# Fitting a minibinder to an IclR family regulator

An exposed beta strand poses a double chemical problem. Its backbone offers hydrogen bonds, but water already satisfies them, so a binder must replace those bonds while also fitting the greasy and polar side chains nearby. Here a 91-residue minibinder meets such a site on a Streptomyces protein containing an IclR family transcriptional regulator domain.

The target sequence: RSHGTDLVRAGVSQSSGPGIPAVEEWADFRRAAHAHAIGQCLLSRLDPEARRDHLARHPVEQLTPYTVPDAGALLRKLSRLRRGHAVQEREEYAPGTVCAAVPLSAGAVPATLALSLPMVRAHLLDPLSHHLRHQLETAFTSHAFGVRP

The starting binder: MKKIKELTIDDIYVDIDDSFEDLAENMKVALLVPKSVFDDVDEIKFKFPLSNPDGLSYYYEGVRNKDEDEDEDDDSPYYLIRTKPVKENKQ

Predicted structure:
């Protein structure tokens, strides 16, 4: 493909179990997009053909007992997402962690907020992600990302 | 002529009964932005505070500059702006 419809093409390496995987470890999107909240969020926004192509090229690896078992299960999870709500994964990427990825409007350019927490603080995931999304959407709508000269 | 976009949000207030420092040190926040955003700006700063009822505070900060010497093999359509917690207790 010459038009860059791939979700993430940058080469990334996955950290081996440092306890609480951080958003900085999400850079391994190519291999682990099916399990990472950011990857799931980006996959949910692809055209069905591009999403199918990504999953054909990147097998669904079981990273934890909670990782989706196959591409079909992933697609069913993504089809249930409510419009504009965060994608959440609980321990699908790494034991002991929960992550949310929130699509933002930045003028006409989509951006994604990522937030990860230890599982023991999972109750904070929703309120924190909602607060950050609200604040960031206001900031993005007002300036540079959507501002014309 | 350097154009800087600052993404500053209001204080995030968290009332937990223990280990505020543990939360602050282990919460990770990042922003994934399309590279096309940098057609109009040279730098993005992403910063927000986190605090609790006892007056303890951290702020998370991240900076991303447009990569002028970007590796041409990197065809990712996104930049990541990672943040790091900084304790705000300069005595």
């Amino acid at each position: 493909r010459s038009h860059g419809t791939d979700l993430v093409r940058a080469g990334v390496s996955q950290s081996s179990g440092p306890g609480i995987p951080a958003v900085e470890e999400w850079a391994d999107f190519r291999r682990a997009a099916h399990a990472h909240a950011i990857g799931q969020c980006l996959l949910s926004r692809l055209d069905p053909e591009a999403r199918r192509d990504h999953l054909a090229r990147h097998p669904v690896e079981q990273l934890t007992p909670y990782t989706v078992p196959d591409a079909g299960a992933l697609l069913r999870k993504l089809s249930r997402l409510r419009r504009g709500h965060a994608v959440q994964e609980r321990e699908e990427y790494a034991p002991g962690t929960v992550c949310a990825a929130v699509p933002l409007s930045a003028g006409a350019v989509p951006a994604t907020l990522a937030l990860s927490l230890p599982m023991v603080r999972a109750h904070l995931l929703d309120p924190l992600s909602h607060h950050l999304r609200h604040q960031l959407e206001t900031a993005f709508t007002s300036h540079a990302f959507g501002v014309r000269p | 002529m350097k154009k800087i976009k600052e993404l500053t949000i209001d204080d995030i207030y968290v009332d937990i009964d223990d280990s505020f420092e543990d939360l602050a040190e282990n919460m990770k926040v990042a922003l994934l932005v399309p590279k096309s955003v940098f057609d109009d700006v040279d730098e993005i700063k992403f910063k927000f505070p986190l605090s609790n009822p006892d007056g303890l505070s951290y702020y998370y900060e991240g900076v991303r500059n447009k990569d002028e010497d970007e590796d041409e093999d990197d065809d990712s359509p996104y930049y990541l702006i990672r943040t790091k917690p900084v304790k705000e207790n300069k005595q």

All structures and changes in binding below are computed, not measured.

In the starting model, the binder's third strand pairs with the backbone of target Thr112, Ala114 and Ser116. Its helix sits by target Arg121, and its first strands and the loop between them reach target Leu132, Gln135 and Phe140. A script chooses the mutations, building each mutant on the best design so far. Residues belong to the binder unless identified as the target's.

## The pairing strand and its surroundings

Does L7H+V14M+P34L+I44M improve the fit to the target? No, predicted binding is far worse, and the mutant cannot be placed reliably. Leu7 had rested against target Phe140, and Pro34 against target Pro110. Disturbing these nonpolar contacts may be costly, although no single mutation can be blamed.

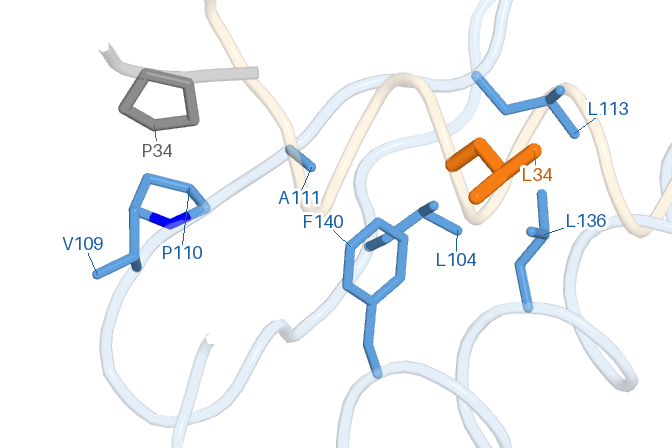
P34L overlaid on the earlier pose, with the old side chain gray, the new one orange and target residues, including Val109 and Pro110, blue. Here and below, any dashes link polar atoms that lie close in one sampled model; the text follows the consensus of the predictions, so the two can differ.

Is M27E+A30F+L32V+L80I a stronger binder than the starting design? No, it is predicted to be much weaker, with no dependable binding position. Met27 had touched target Leu115 and Leu117, probably poor company for a charged glutamate. Two strand-pairing residues, Ala30 and Leu32, also change size.

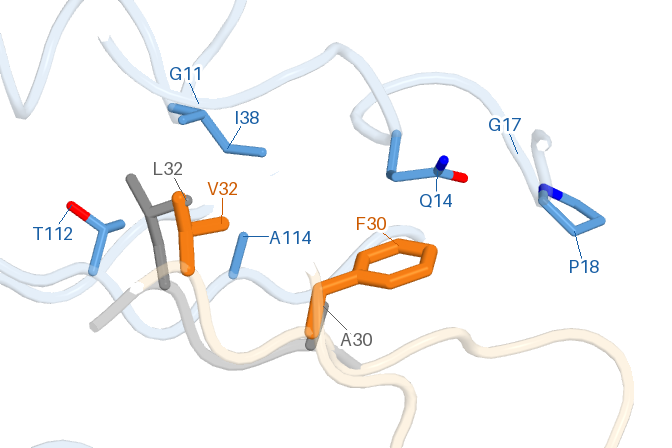
A30F+L32V near target Ile38, Thr112 and Ala114.

## The binder's helix and the adjoining strand

What should we expect from D10E+D22E+N26E+D40N? Binding likely improves, and this becomes the best design so far. Glu22 keeps the salt bridge to target Arg121, while Glu26 adds another and retains the contact Asn26 made with target Pro118. The binder shifts, and Glu10 gains a backbone hydrogen bond to target Gln135. Better charge pairing is a plausible explanation, though the mutations are not tested separately.

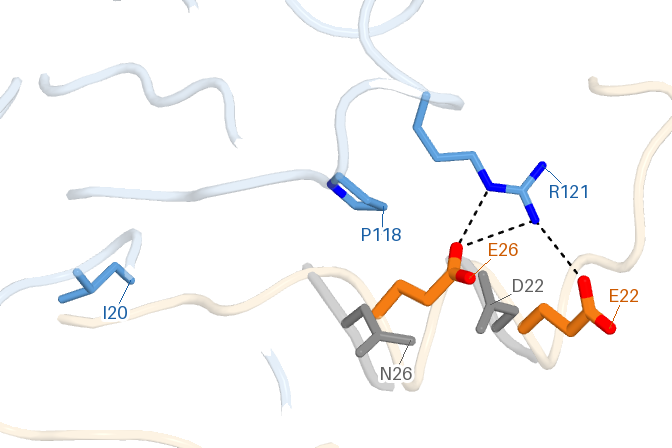
N26E+D22E near target Pro118 and Arg121.

Does K28I+A30H+P34D+L80M make the surfaces more complementary? No, predicted binding is about the same, so the mutations are dropped. Ile28 and His30 preserve the strand pairing and gain contacts around target Ser16 and Pro18. Asp34, however, loses most of proline's packing against target Val109, Pro110 and Ala111. Gains and losses may cancel.

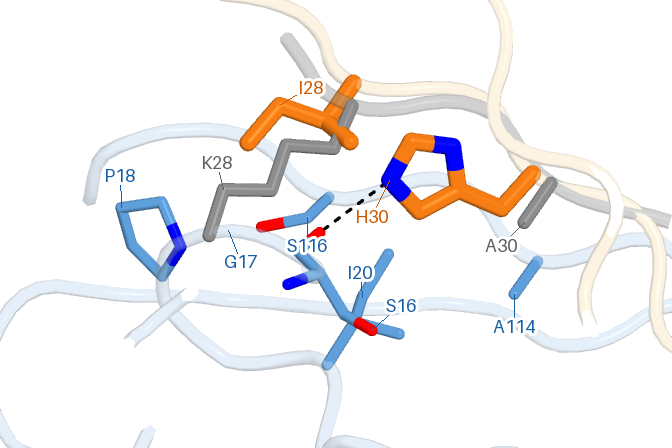
K28I+A30H near target Ser16, Pro18 and Ile20.

Does E10L+E26V+P34Y+S76Q bind more tightly than the best design so far? No, it is predicted to be far weaker, and no trustworthy complex emerges. Valine cannot replace Glu26's salt bridge to target Arg121, and the residues that met target Gln135, Pro110 and Trp26 all change too.

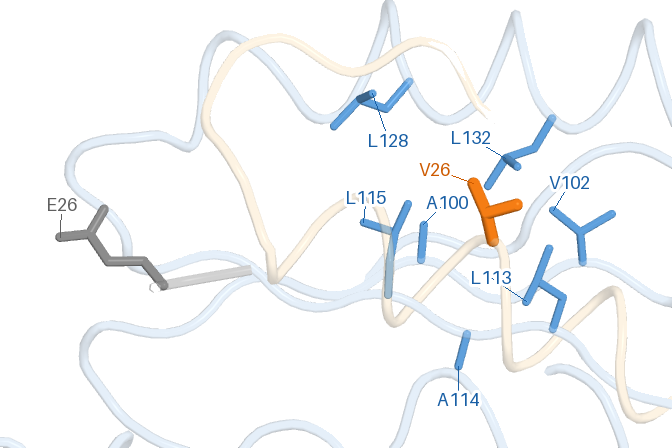
E26V overlaid on the earlier pose, with target Leu113, Leu115 and Leu128.

How is I12V+L23A+K28E+A30D expected to fare? Binding is likely comparable, and the mutant is not kept. Val12 packs more loosely and Ala23 loses target Leu124, but Glu28 and Asp30 still pair with target Ser116 and Ala114. Those bonds use the backbone, which may explain why new charges are tolerated.

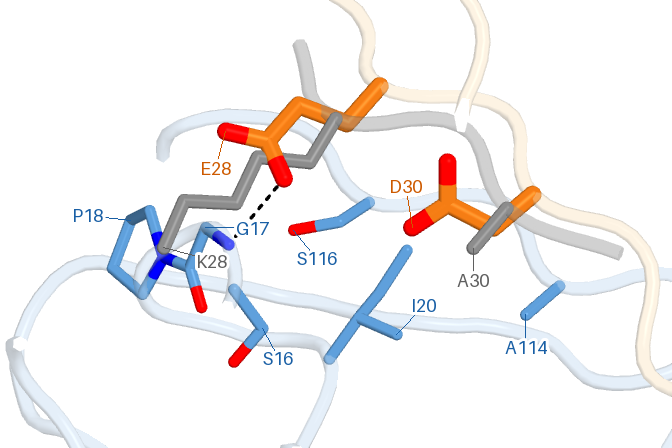
K28E+A30D near target Ile20, Ala114 and Ser116.

## The loop beside target Gln135

Does I9H+E10N+M27H+L31Y improve the interface? No, computed binding worsens sharply. Tyr31 reaches more of the target than leucine did, but the binder shifts. Positions 9 and 10 let go of target Gln135, and position 27 leaves target Leu117. The larger ring apparently cannot make up for these losses.

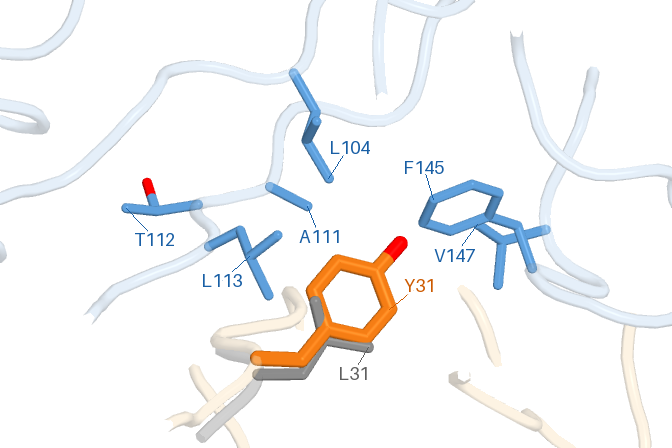
L31Y near target Ala111, Leu113 and Phe145.

Is I9F+L23V+E26L+L31N a stronger binder? No, it is modelled as much weaker, and its placement is uncertain. Leu26 cannot form the salt bridge to target Arg121, and polar Asn31 replaces a leucine that lay against target Leu113. Either change could contribute.

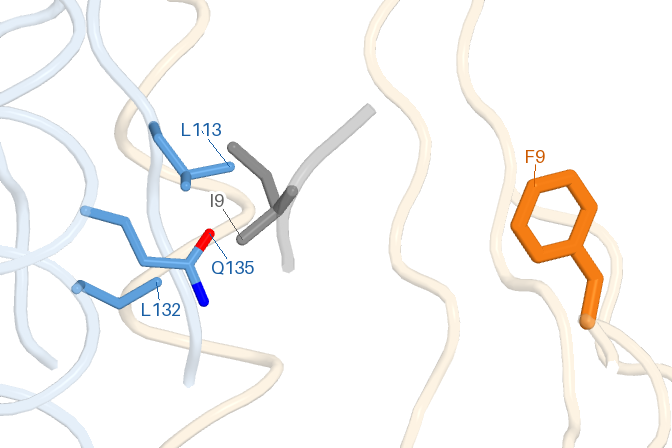
I9F overlaid on the earlier pose, with target Leu113, Leu132 and Gln135.

What is the outlook for I9V+I12V+V41A+F46L? Binding is likely impaired. Every side chain shrinks, and Leu46 loses phenylalanine's contact with target Leu113. Val9 and Val12 still touch the target, but the binder shifts and sheds contacts elsewhere, suggesting that some of the lost bulk helped seat it.

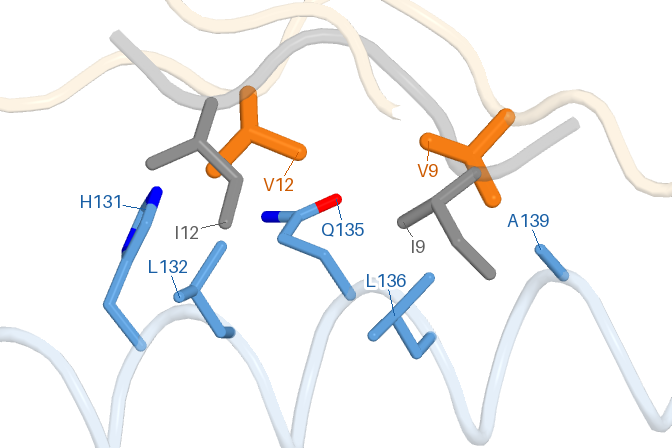
I12V+I9V near target His131, Gln135 and Leu136, with the old binder overlaid on the new pose.

## Where the helix meets the strand

Does L23W+M27I+V29F+D75Q give a better fit? No, predicted binding worsens. Trp23 and Ile27 keep their predecessors' partners, and Phe29 gains packing against target Leu115 and Leu132. Yet the binder moves, Asp18 and Glu22 lose their salt bridges to target Arg121, and position 75 leaves target Trp26. These losses may outweigh the added packing.

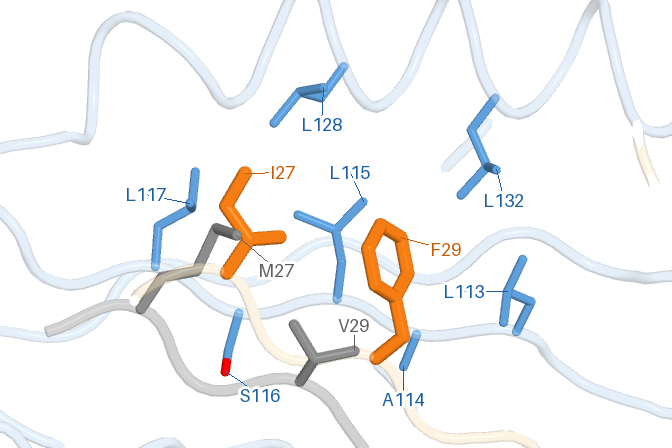
V29F+M27I near target Leu115, Leu117 and Leu132.

Is E22D+E26M+V29I+R82M stronger than the best design so far? No, it is predicted to be far weaker. Asp22 and Met26 only graze target Arg121, so both salt bridges disappear. Ile29 meets target Leu113 and Met82 meets target Phe29, but in a different binding arrangement. The glutamates may help set the binder's orientation.

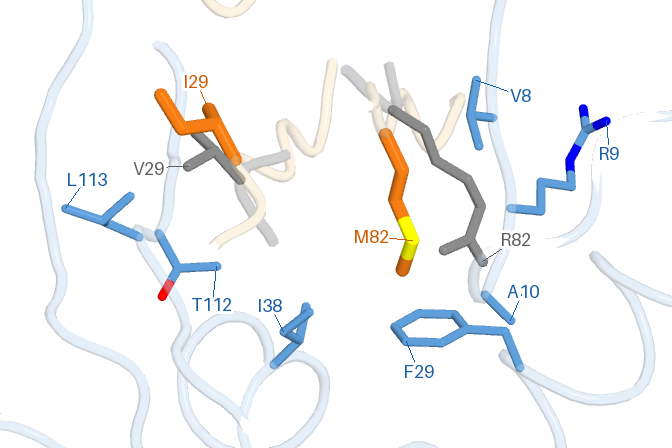
R82M+V29I near target Phe29 and Leu113, with the old binder overlaid on the new pose.

## The strands and their flanking loops

Does K5L+I12V+A30S+V37A improve complementarity? Yes, predicted binding improves, and this becomes the best design so far. Ala37 settles against target Val109, which Leu5 also brushes, while Ser30 keeps alanine's contacts. Val12 touches less of the target than isoleucine did, but neighbouring Tyr13 gains a backbone hydrogen bond to target His131. Leu31 and Phe48 gain packing too, so the benefit may come from several small adjustments.

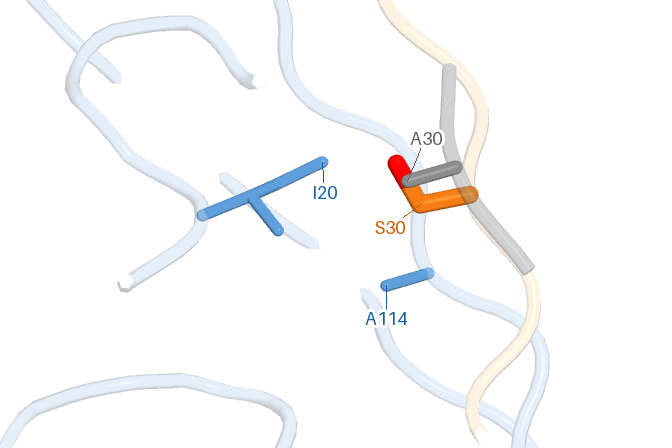
A30S near target Ile20 and Ala114.

What should we expect from L5D+E10H+S76L+L80F? Binding is likely much poorer. Ser76 had touched target Val23 and Trp26, and Leu80 target Ile20 and Val23. Their larger replacements find other partners as the binder shifts, and Tyr13's hydrogen bond is lost. Extra bulk may unseat this flank.

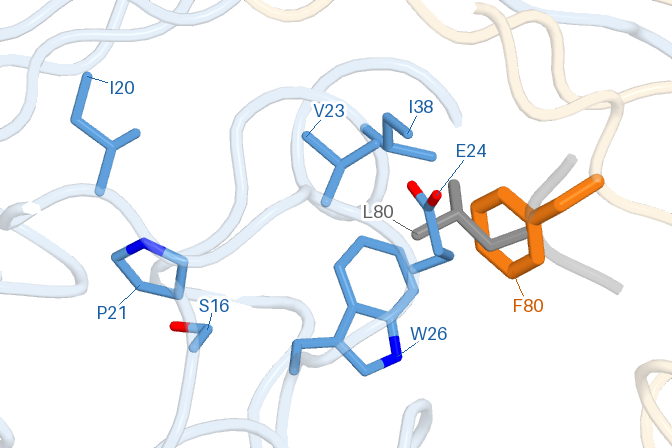
L80F near target Val23, Glu24 and Ile38.

Does M27D+S30Y+L32Y+D75H bind more strongly? No, it is computed to be far weaker. Both tyrosines preserve the strand pairing, but Tyr32 loses target Leu42 and the binder shifts. Asp27 gives up target Leu115 and forms a salt bridge to target Arg121 while Glu26 loses its own, so one charge pair merely replaces another.

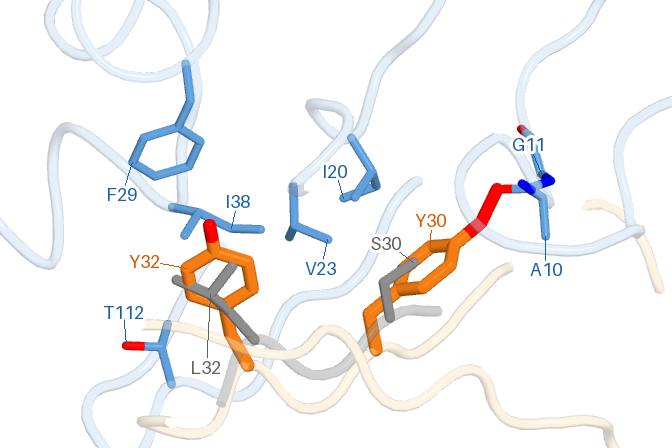
L32Y+S30Y near target Ile20, Phe29 and Ile38.

How is I9V+K28R+S30G+N65G expected to perform? Binding likely suffers. Arg28 and Gly30 hold their backbone bonds, but position 30 loses target Ile20 and position 9 leaves target Phe140. Glu26's salt bridge also breaks. Flexible glycine generally suits beta strands poorly, which could contribute to the shift in the binder's position.

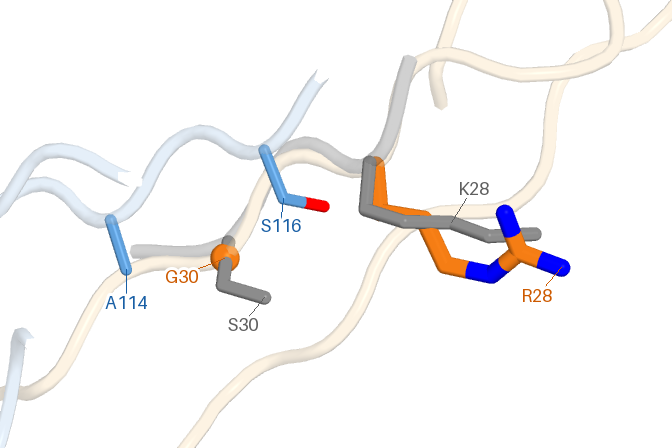
K28R+S30G near target Ala114 and Ser116, with the old binder overlaid on the new pose.

Does L7A+L23E+D74G+T83R improve the match to the target? No, predicted binding falls steeply. Ala7 no longer reaches target Phe140, and Gly74 loses target Glu24. Glu23 touches target Arg121 without forming a salt bridge, and its charge may be unwelcome beside target Leu124.

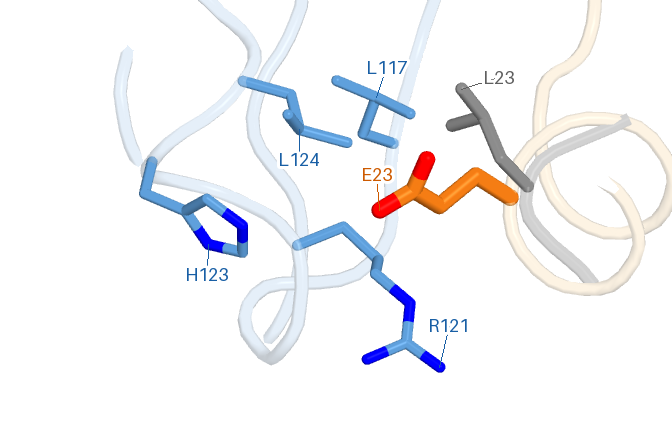
L23E near target Arg121 and Leu124.

Is L32W+P34M+D74N+L80K a tighter binder? No, it is predicted to be weaker. Met34 and Lys80 add hydrogen bonds to the target backbone, but Trp32 trades leucine's packing on target Val23, Leu42 and Thr112 for target Phe29 and Ile38. The binder shifts, perhaps because the large ring does not fit where leucine did.

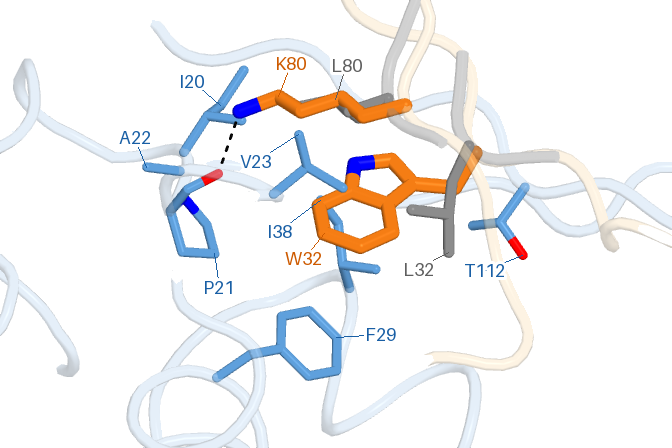
L32W+L80K near target Pro21, Phe29 and Ile38.

## Around target Arg121 and His131

What is the likely effect of L5K+Y13E+D18E+E26N? Binding is expected to weaken. Asn26 still touches target Pro118 but loses the salt bridge to target Arg121, and Glu13 loses the hydrogen bond to target His131. A new bridge from Glu18 to that arginine and new packing by Lys5 apparently fail to compensate.

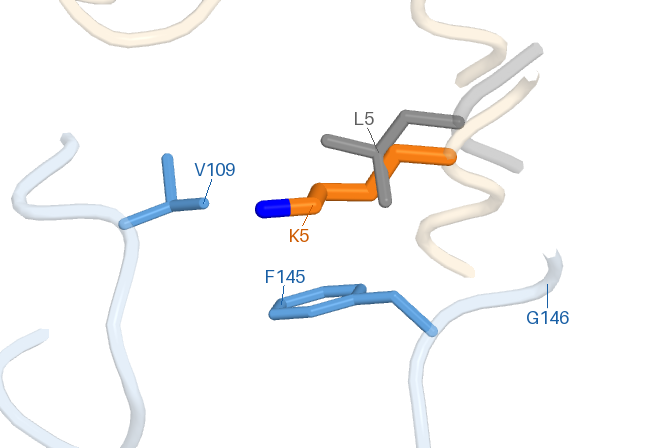
L5K near target Val109 and Phe145.

Does E22N+L23V+V29H+L31M improve the interface? No, modelled binding worsens. Neutral Asn22 gives up the salt bridge to target Arg121, and Met31 loses target Ala111. Val23 retains target Leu124, while His29 brings a polar ring against target Leu115, possibly at a cost in lost hydration.

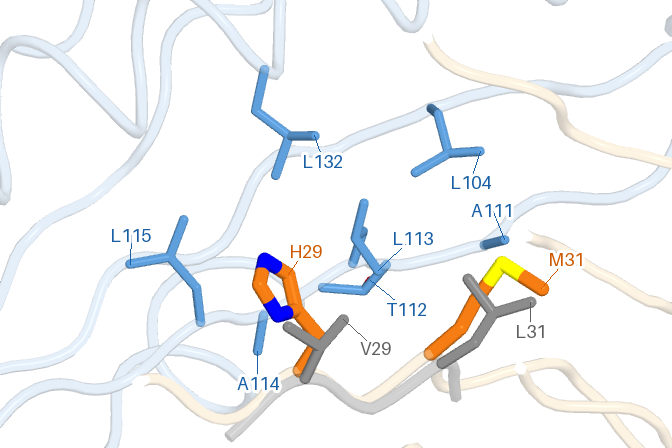
L31M+V29H near target Ala111, Leu113 and Leu115.

## The whole interface

The best design overall combines D10E+D22E+N26E+D40N with K5L+I12V+A30S+V37A. It is predicted to bind far better than the start, and its interface is modelled with confidence.

Its sequence: MKKILELTIEDVYVDIDDSFEELAEEMKVSLLVPKSAFDNVDEIKFKFPLSNPDGLSYYYEGVRNKDEDEDEDDDSPYYLIRTKPVKENKQ

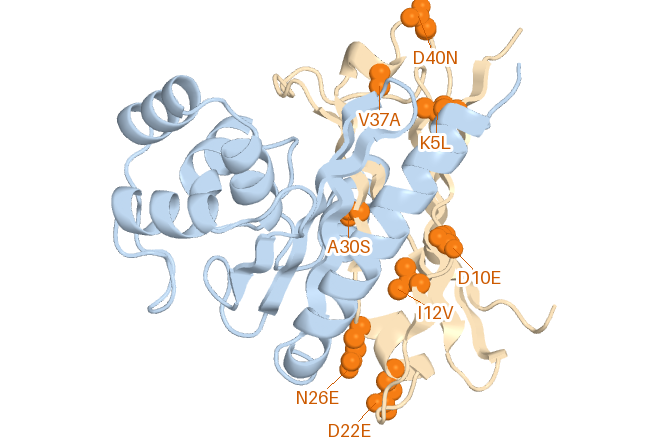
The final complex, with the target pale blue, the binder pale orange and side chains that differ from the start as orange spheres.

Because mutations always come in groups, the preferences of single positions are inferences. The predictions favor a binder strand paired through positions 28, 30 and 32 to target Ser116, Ala114 and Thr112. Positions 28 and 30 accept varied side chains, although phenylalanine, tyrosine and glycine at 30 appear only in poorer mutants.

Around that strand, they favor nonpolar residues of the size found in the final design: Met27 against target Leu115 and Leu117, Leu31 and Phe46 against target Leu113, and Leu32 against target Val23 and Leu42. Farther out, Leu7 and Ile9 cover target Phe140, while small Ser76 and aliphatic Leu80 sit by target Val23. On the helix, they favor glutamates at 22 and 26, both paired with target Arg121.

The changes to avoid, by these predictions, are removing those glutamates, putting polar residues at 7, 27 or 31, and crowding position 32 with an aromatic ring. A new contact seems to be worth little if the binder gives up established ones to make it.